The binder covered a patch on an ASCH domain-containing protein where one face of a helix met neighbouring strands and an acidic loop. Polar and charged side chains lay there among hydrophobic ones. The binder was a nanobody, numbered here sequentially along its chain rather than by an antibody scheme.

Target sequence: MKSIKFRENLSKLILQGEKDTTWRLFDDKDLTEGDVLNFLVWETGEEFATAKIIDVKETTFQNLTEEDWAGHEKFVSDEEMYKRYTEYYKREVTPDTKVKIIKFELV

Starting nanobody: QVQLAESGGGLVQPGGSLRLSCSASGGIVERYFMGWYRQAPGKQRELVASILSLSSKITNYADSVKGRFTISRDNVEKRVYLEMNNLKPEDTAVYYCNAVYGRRKYWGQGTQVTVSS

Folding the sequences together gives this model.
């Protein structure tokens, strides 16, 4: 079973039903519609949920739509967003970087 | 279907202590986000304390209760507790247990806590 990790604050949003979308760059897990995932808390490694991927879309940061943002946490600015993703993936992130938009449902 | 029941409320003097308990019937899911909320007359319901799941040590507290209240769980009894120490008149409220897992959300019926001389 594939696993993905979320920071503690995002884990709470997911459990509370406020976040049902995650964005992934450089997807090394081949996250695909119909996959069942274990969600883990980044800080503790604990499983906190099981989710099914119900939709996958590929786009770029510059082409994100209102629909793509639905169910995803917001950033203070685009600059902060690119900085966070660059730090997370340790690779340059720009408006042209591909983004996999993943919608999920807790099971 | 989960059903939640609170207990342990009552009348207590300022500086006193109470322990609230929340039990789930119809099955408890270890992955549920569990929280204690309170609502005083004329105010909005507010989060007091939360625990990410029954198996997790990740807890959060409202600033107004930090150092005085402790949320915990009992794996054997499938219960969540709120230990309330050094109670103040402003802690007077109906306290509600809440359990959430995505779209599955459950509330208890509440237990009254009154802090008065």
């Amino acid at each position: 079973m594939k696993s993905i990790k979320f920071r503690e604050n995002l884990s709470k949003l997911i459990l509370q039903g406020e976040k049902d979308t995650t964005w992934r760059l450089f997807d090394d897990k081949d996250l695909t519609e119909g996959d069942v995932l274990n969600f883990l808390v980044w800080e503790t490694g604990e499983e906190f949920a099981t989710a099914k991927i119900i939709d996958v879309k590929e786009t770029t940061f510059q082409n994100l739509t209102e629909e793509d943002w639905a169910g995803h946490e917001k950033f203070v600015s685009d600059e902060e967003m690119y900085k966070r993703y660059t730090e997370y993936y340790k690779r340059e992130v720009t408006p042209d970087t591909k983004v996999k938009i993943i919608k999920f449902e807790l099971v | 279907q989960v059903q939640l029941a609170e207990s342990g409320g009552g009348l207590v003097q300022p500086g006193g202590s109470l322990r609230l308990s929340c039990s789930a019937s119809g099955g408890i899911v270890e992955r549920y986000f569990m929280g204690w909320y309170r609502q005083a007359p004329g105010k909005q319901r507010e989060l007091v304390a939360s625990i990410l799941s029954l198996s997790s040590k990740i807890t959060n507290y409202a600033d107004s209760v930090k150092g005085r209240f402790t949320i915990s769980r009992d794996n054997v009894e499938k219960r969540v507790y709120l230990e309330m120490n050094n109670l103040k008149p402003e802690d007077t409220a109906v306290y509600y247990c809440n359990a959430v897992y995505g779209r599955r959300k459950y509330w208890g019926q509440g237990t009254q806590v009154t802090v008065s001389s």

All structures and effects on binding came from computation, and none was measured. Each candidate was made from the baseline, the best design up to that point, and compared with it. Changed positions always belong to the binder.

## Candidate 1

The changes were I to L at position 58 and Y to V at position 101. In CDR2, I58 had rested against target E8, V41 and T44. In CDR3, Y101 had lain against target L15, A49 and L106 and hydrogen-bonded to the backbone of T50 and V107. The candidate was far inferior by the score, and its placement was uncertain. Valine lacks tyrosine's reach and hydroxyl, a plausible cause.

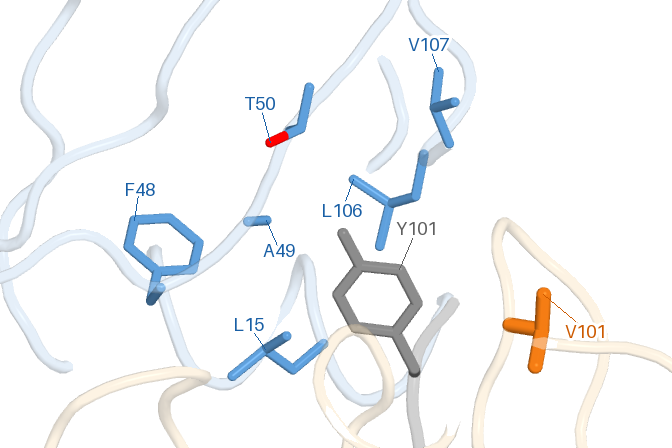
Y to V at position 101 near target L15, A49 and L106, with the old side chain gray, the new orange and target residues blue. Dashes in these pictures mark polar contacts in a single prediction; the description keeps to bonds found in a majority of the models.

## Candidate 2

This candidate combined S to H at position 55, which had grazed target E46, with G to R at position 102, whose backbone had hydrogen-bonded to that of target L15. The pair was predicted to be severely damaging, leaving no reliable complex. Such a close backbone approach may leave little room for a side chain.

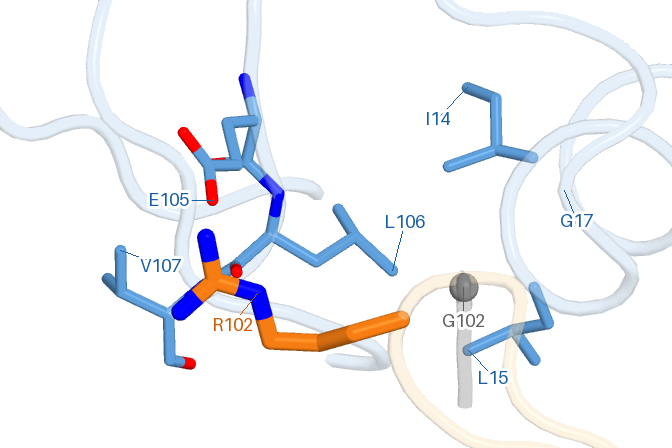
G to R at position 102, overlaid near target I14, L15 and G17.

## Candidate 3

L to S at position 52 accompanied Y to V at position 101. L52 had touched target helix residues S11, K12 and L15, while Y101 had bridged helix and strands. Affinity was expected to fall sharply, and no dependable pose emerged. Both replacements were smaller, probably leaving hydrophobic surface uncovered.

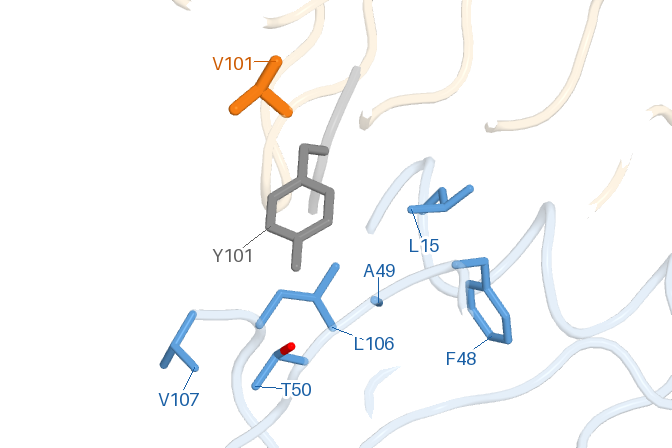
Y to V at position 101, overlaid near target A49, T50 and V107.

## Candidate 4

R to Y at position 31 came with L to P at position 52, on the target helix. In CDR1, R31 had formed a salt bridge with target E47 and a hydrogen bond to T50. The score placed this candidate far below the baseline, with its position unresolved. Tyrosine cannot form that salt bridge, and proline may have distorted CDR2.

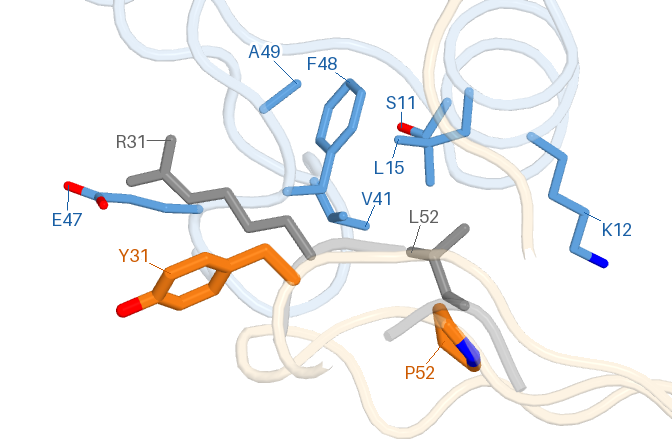
R to Y at position 31 and L to P at position 52, overlaid near target L15 and E47.

## Candidate 5

Here the changes were F to K at position 33 and S to M at position 56. F33 had covered target K12, L15 and Q16, and S56 had hydrogen-bonded to target E46. Heavy damage was predicted, and the complex could not be modelled reliably. A positive charge beside target K12 may have been unfavorable.

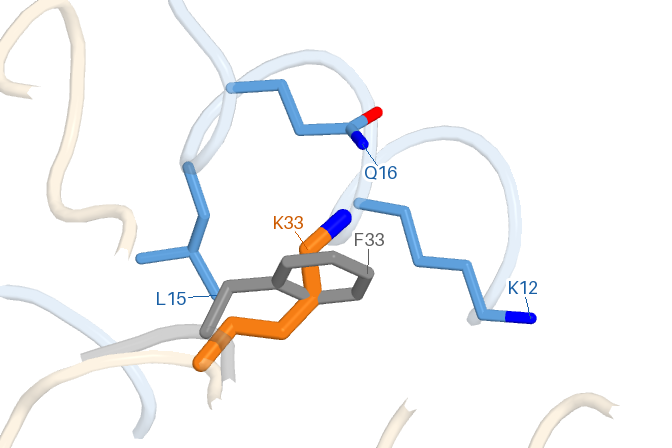
F to K at position 33, overlaid near target K12, L15 and Q16.

## Candidate 6

F to L at position 33, against the target helix, joined Y to F at position 101, which had bonded to the target backbone. These conservative changes were expected to reduce affinity greatly. No trustworthy pose remained. Losing the tyrosine hydroxyl could explain this, though leucine's different shape could also have contributed.

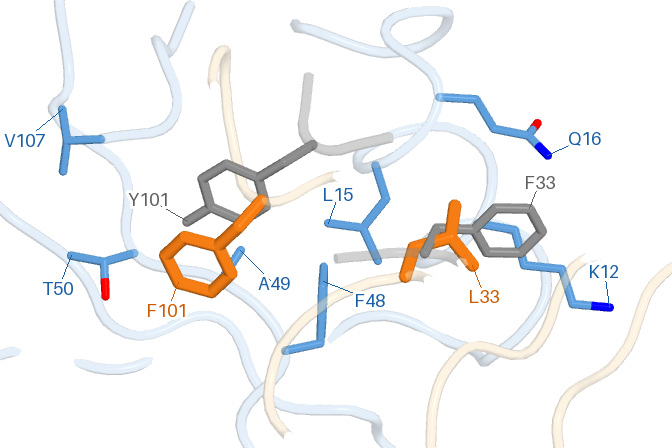
Y to F at position 101 and F to L at position 33 near target Q16, T50 and V107.

## Candidate 7

L to T at position 52 and G to L at position 102 altered two contacts with target L15, one by side chain and one by backbone. The result was much inferior by the score and could not be placed with confidence. Threonine offers less hydrophobic surface, while leucine may have crowded the backbone bond.

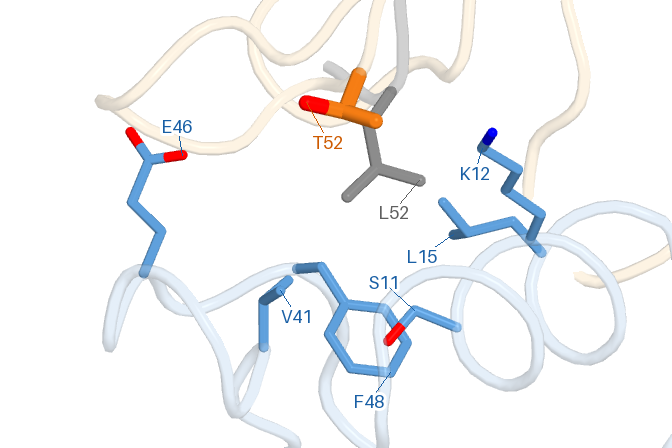
L to T at position 52, overlaid near target S11, K12 and L15.

## Candidate 8

S to R at position 56 replaced the partner of target E46, and I to Q at position 58 replaced the side chain against target E8, V41 and T44. Together they were predicted to be highly damaging, with no clear binding geometry. Arginine might have suited these acidic surroundings, and the contacts did not explain the loss.

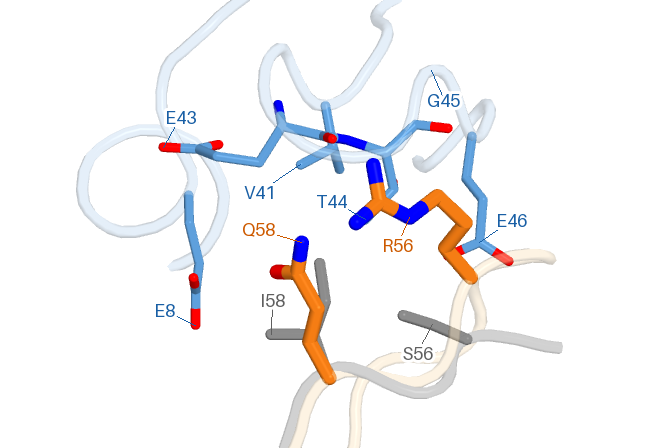
I to Q at position 58 and S to R at position 56, overlaid near target E8 and E46.

## Candidate 9

L to M at position 52, on the target helix, was paired with Y to S at position 101, against target L15, A49 and L106. A large drop in affinity was expected, and the pose was doubtful. Methionine stayed hydrophobic, so the likelier problem was serine's inability to fill the tyrosine's space.

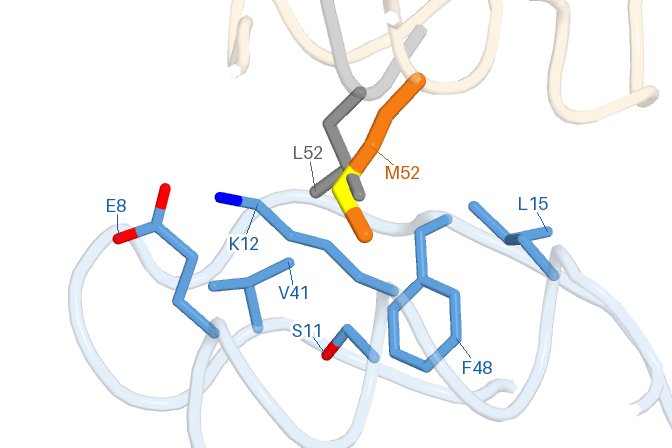
L to M at position 52 near target S11, K12 and L15.

## Candidate 10

R to K at position 31 and Y to R at position 101 replaced both hydrogen-bond partners of target T50. By the score, this was far inferior, and no convincing arrangement was found. Lysine preserved the charge facing target E47, but arginine probably suited the hydrophobic site at 101 poorly.

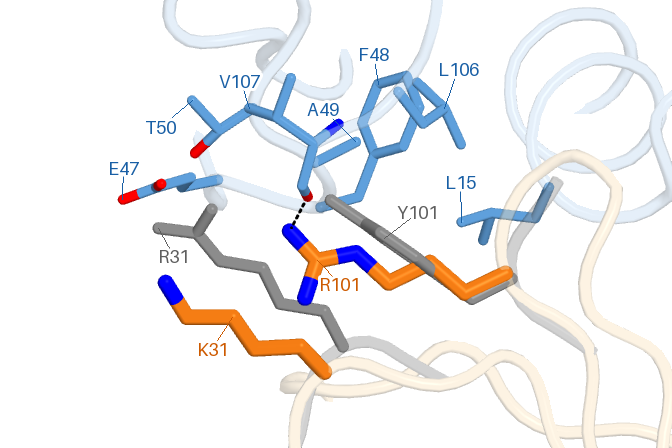
Y to R at position 101 and R to K at position 31 near target E47, T50 and L106.

## Candidate 11

R to Y at position 31 removed the partner of target E47, and V to Y at position 100 enlarged a residue touching target Q16. The combination was predicted to be very damaging, leaving the placement unsettled. Lost charge pairing or added bulk could have been responsible.

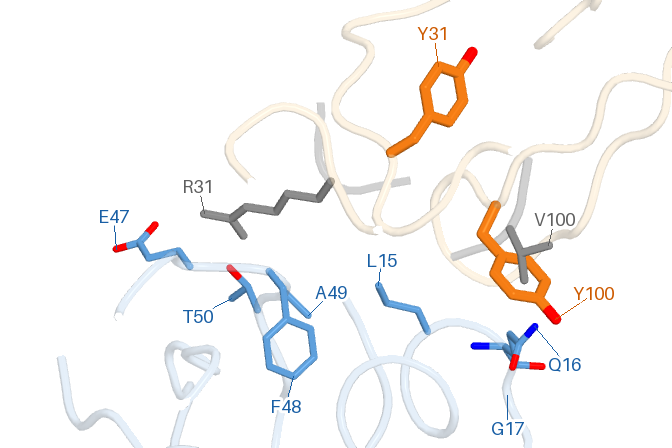
V to Y at position 100 and R to Y at position 31, overlaid near target Q16 and E47.

## Candidate 12

R to D at position 31 reversed the charge facing target E47, while S to G at position 55 trimmed a marginal contact with E46. This was expected to reduce affinity steeply and gave no credible pose. Repulsion between aspartate and E47 was a plausible reason.

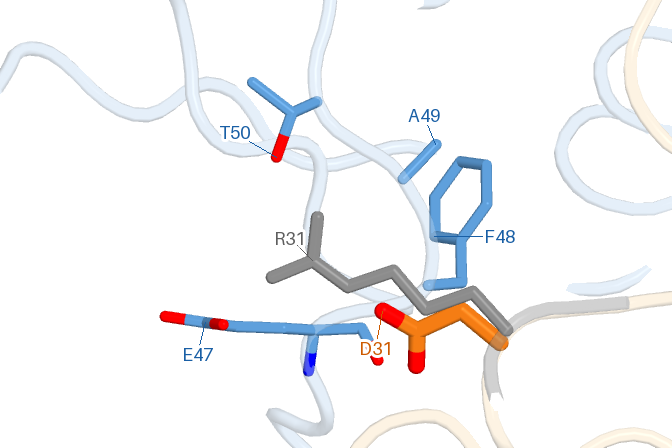
R to D at position 31, overlaid near target E47 and T50.

## Candidate 13

F to M at position 33 and L to I at position 52 changed two side chains that had both touched target K12 and L15. The pair was predicted to be advantageous and became the baseline. M33 retained target K12, L15 and Q16, while I52 kept K12 and L15 but lost S11. The contacts did not explain the gain, although the reshaped hydrophobic pair may have fitted the helix better.

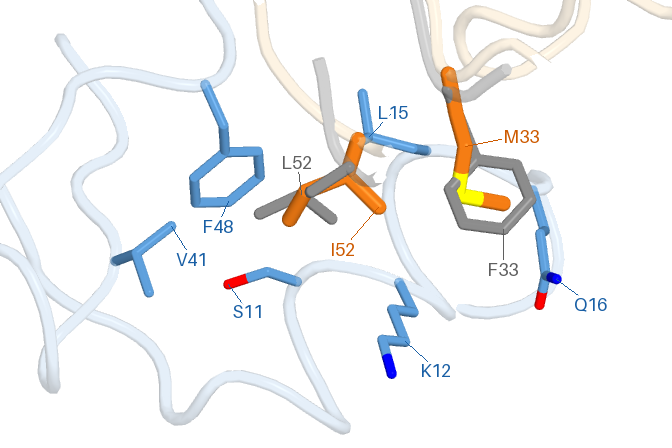
L to I at position 52 and F to M at position 33 near target K12, L15 and Q16.

## Candidate 14

M to R at position 33, against the target helix, came with G to Y at position 102, the backbone partner of target L15. The candidate proved far inferior by the score, without a reliable pose. Repulsion from target K12 and crowding at 102 were both possible.

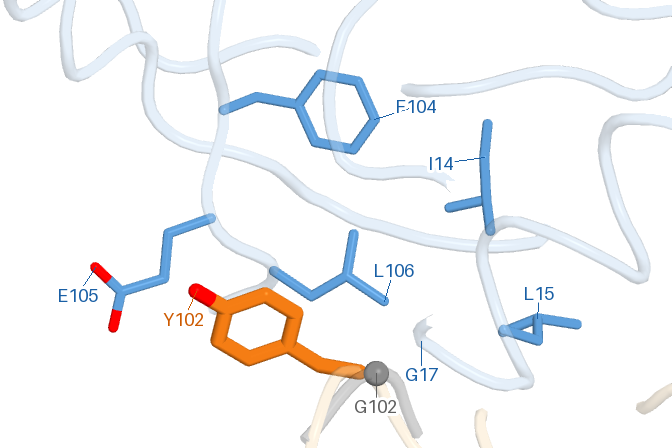
G to Y at position 102, overlaid near target I14, L15 and G17.

## Candidate 15

S to R at position 56 accompanied G to L at position 102. S56 by then had no persistent target contact, whereas G102 still bonded to target L15. Severe damage was predicted, and the binder's location became uncertain. Glycine's loss seemed the likelier cause, though arginine at 56 had also appeared in an earlier losing pair.

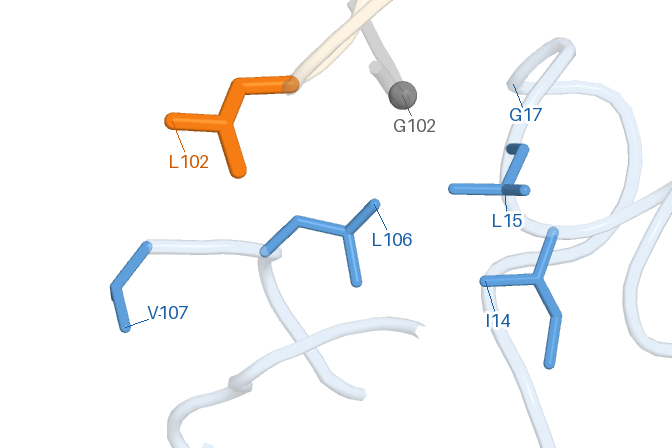
G to L at position 102 near target L15, G17 and L106.

## Candidate 16

The changes were I to L at position 28, a CDR1 residue without lasting target contact, and I to K at position 58, against target E8, V41 and T44. They were expected to enhance affinity, and both were carried forward.

L28 still made no steady contact, but K58 lay against target E8 and formed a salt bridge with it. Binder L54 gained contacts with target E8, L15 and V41. Meanwhile, binder M33 and I52 lost target L15, and binder K105 lost its hydrogen bond to the target Q16 backbone. The new charge pair and L54 packing probably outweighed these losses, though neither change was tested alone.

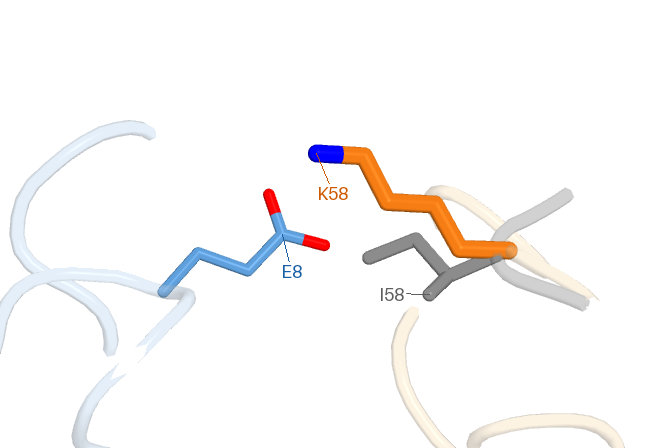
I to K at position 58 beside target E8, with the old binder overlaid on the new pose.

## Candidate 17

G to D at position 102 and R to E at position 103 added two acids to CDR3. G102 had bonded to the target L15 backbone, and R103 had no regular partner. The score rated this far inferior, and no secure pose emerged. Aspartate may have disrupted the backbone approach, as suspected for other side chains there.

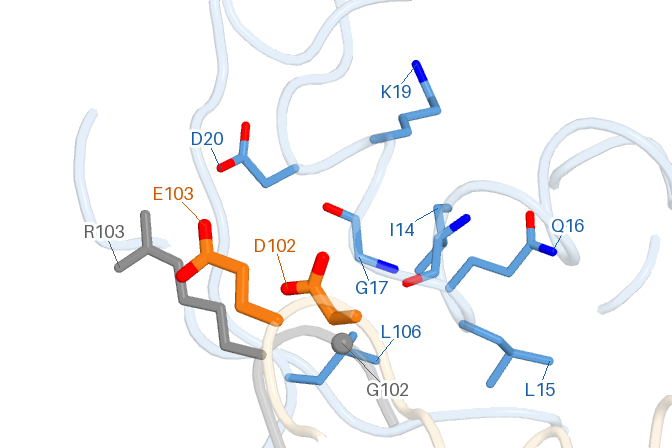
G to D at position 102 and R to E at position 103, overlaid near target L15, K19 and D20.

## Candidate 18

S to L at position 53 joined S to Y at position 55. S53 had brushed target L15, and S55 now hydrogen-bonded to target E46 through both backbone and side chain. The pair was predicted to be strongly damaging. The binder shifted, L53 made no stable contact, and Y55 kept only the backbone bond. Binder L54 lost target E8, L15 and V41, suggesting that its bulkier neighbours had displaced it.

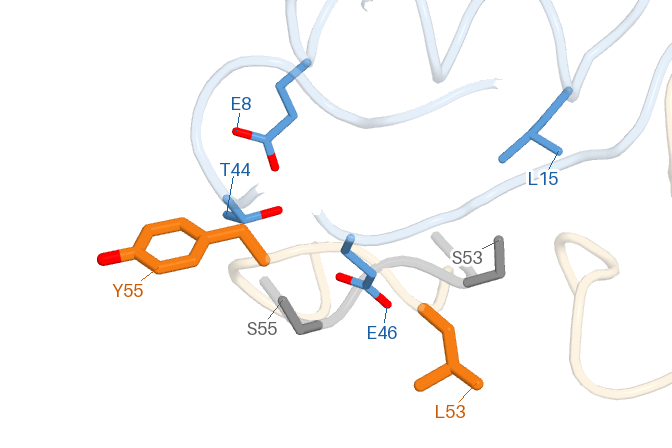
S to Y at position 55 and S to L at position 53 near target L15 and E46.

## Overall design and target preferences

Candidate 16 was the best overall, carrying L28, M33, I52 and K58. It was far superior to the start by the score, with a confidently modelled interface.

Final nanobody: QVQLAESGGGLVQPGGSLRLSCSASGGLVERYMMGWYRQAPGKQRELVASIISLSSKKTNYADSVKGRFTISRDNVEKRVYLEMNNLKPEDTAVYYCNAVYGRRKYWGQGTQVTVSS

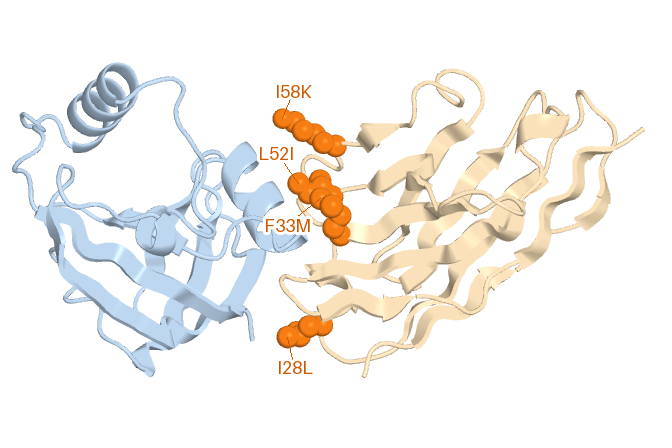
The final complex, with the target pale blue, the binder pale orange and side chains differing from the start as orange spheres.

The predictions favored hydrophobic cover over the helix and strands. Binder M33 and I52 lay on target K12, binder V100 on target Q16, and binder L54 against target L15, V41 and F48. Binder Y101 supplied both a ring and hydrogen bonds to the target backbone, while G102 allowed a close approach to target L15. For the target's acids, the predictions favored R31 facing E47, K58 facing E8, and small hydrogen-bonding serines at 55 and 56, facing E46 and E8 respectively.

They argued against replacing R31, Y101 or G102, putting positive charge at 33, using small polar residues or proline at 52, and adding bulk on both sides of L54. Because every candidate carried two changes, these single-position preferences remained inferences.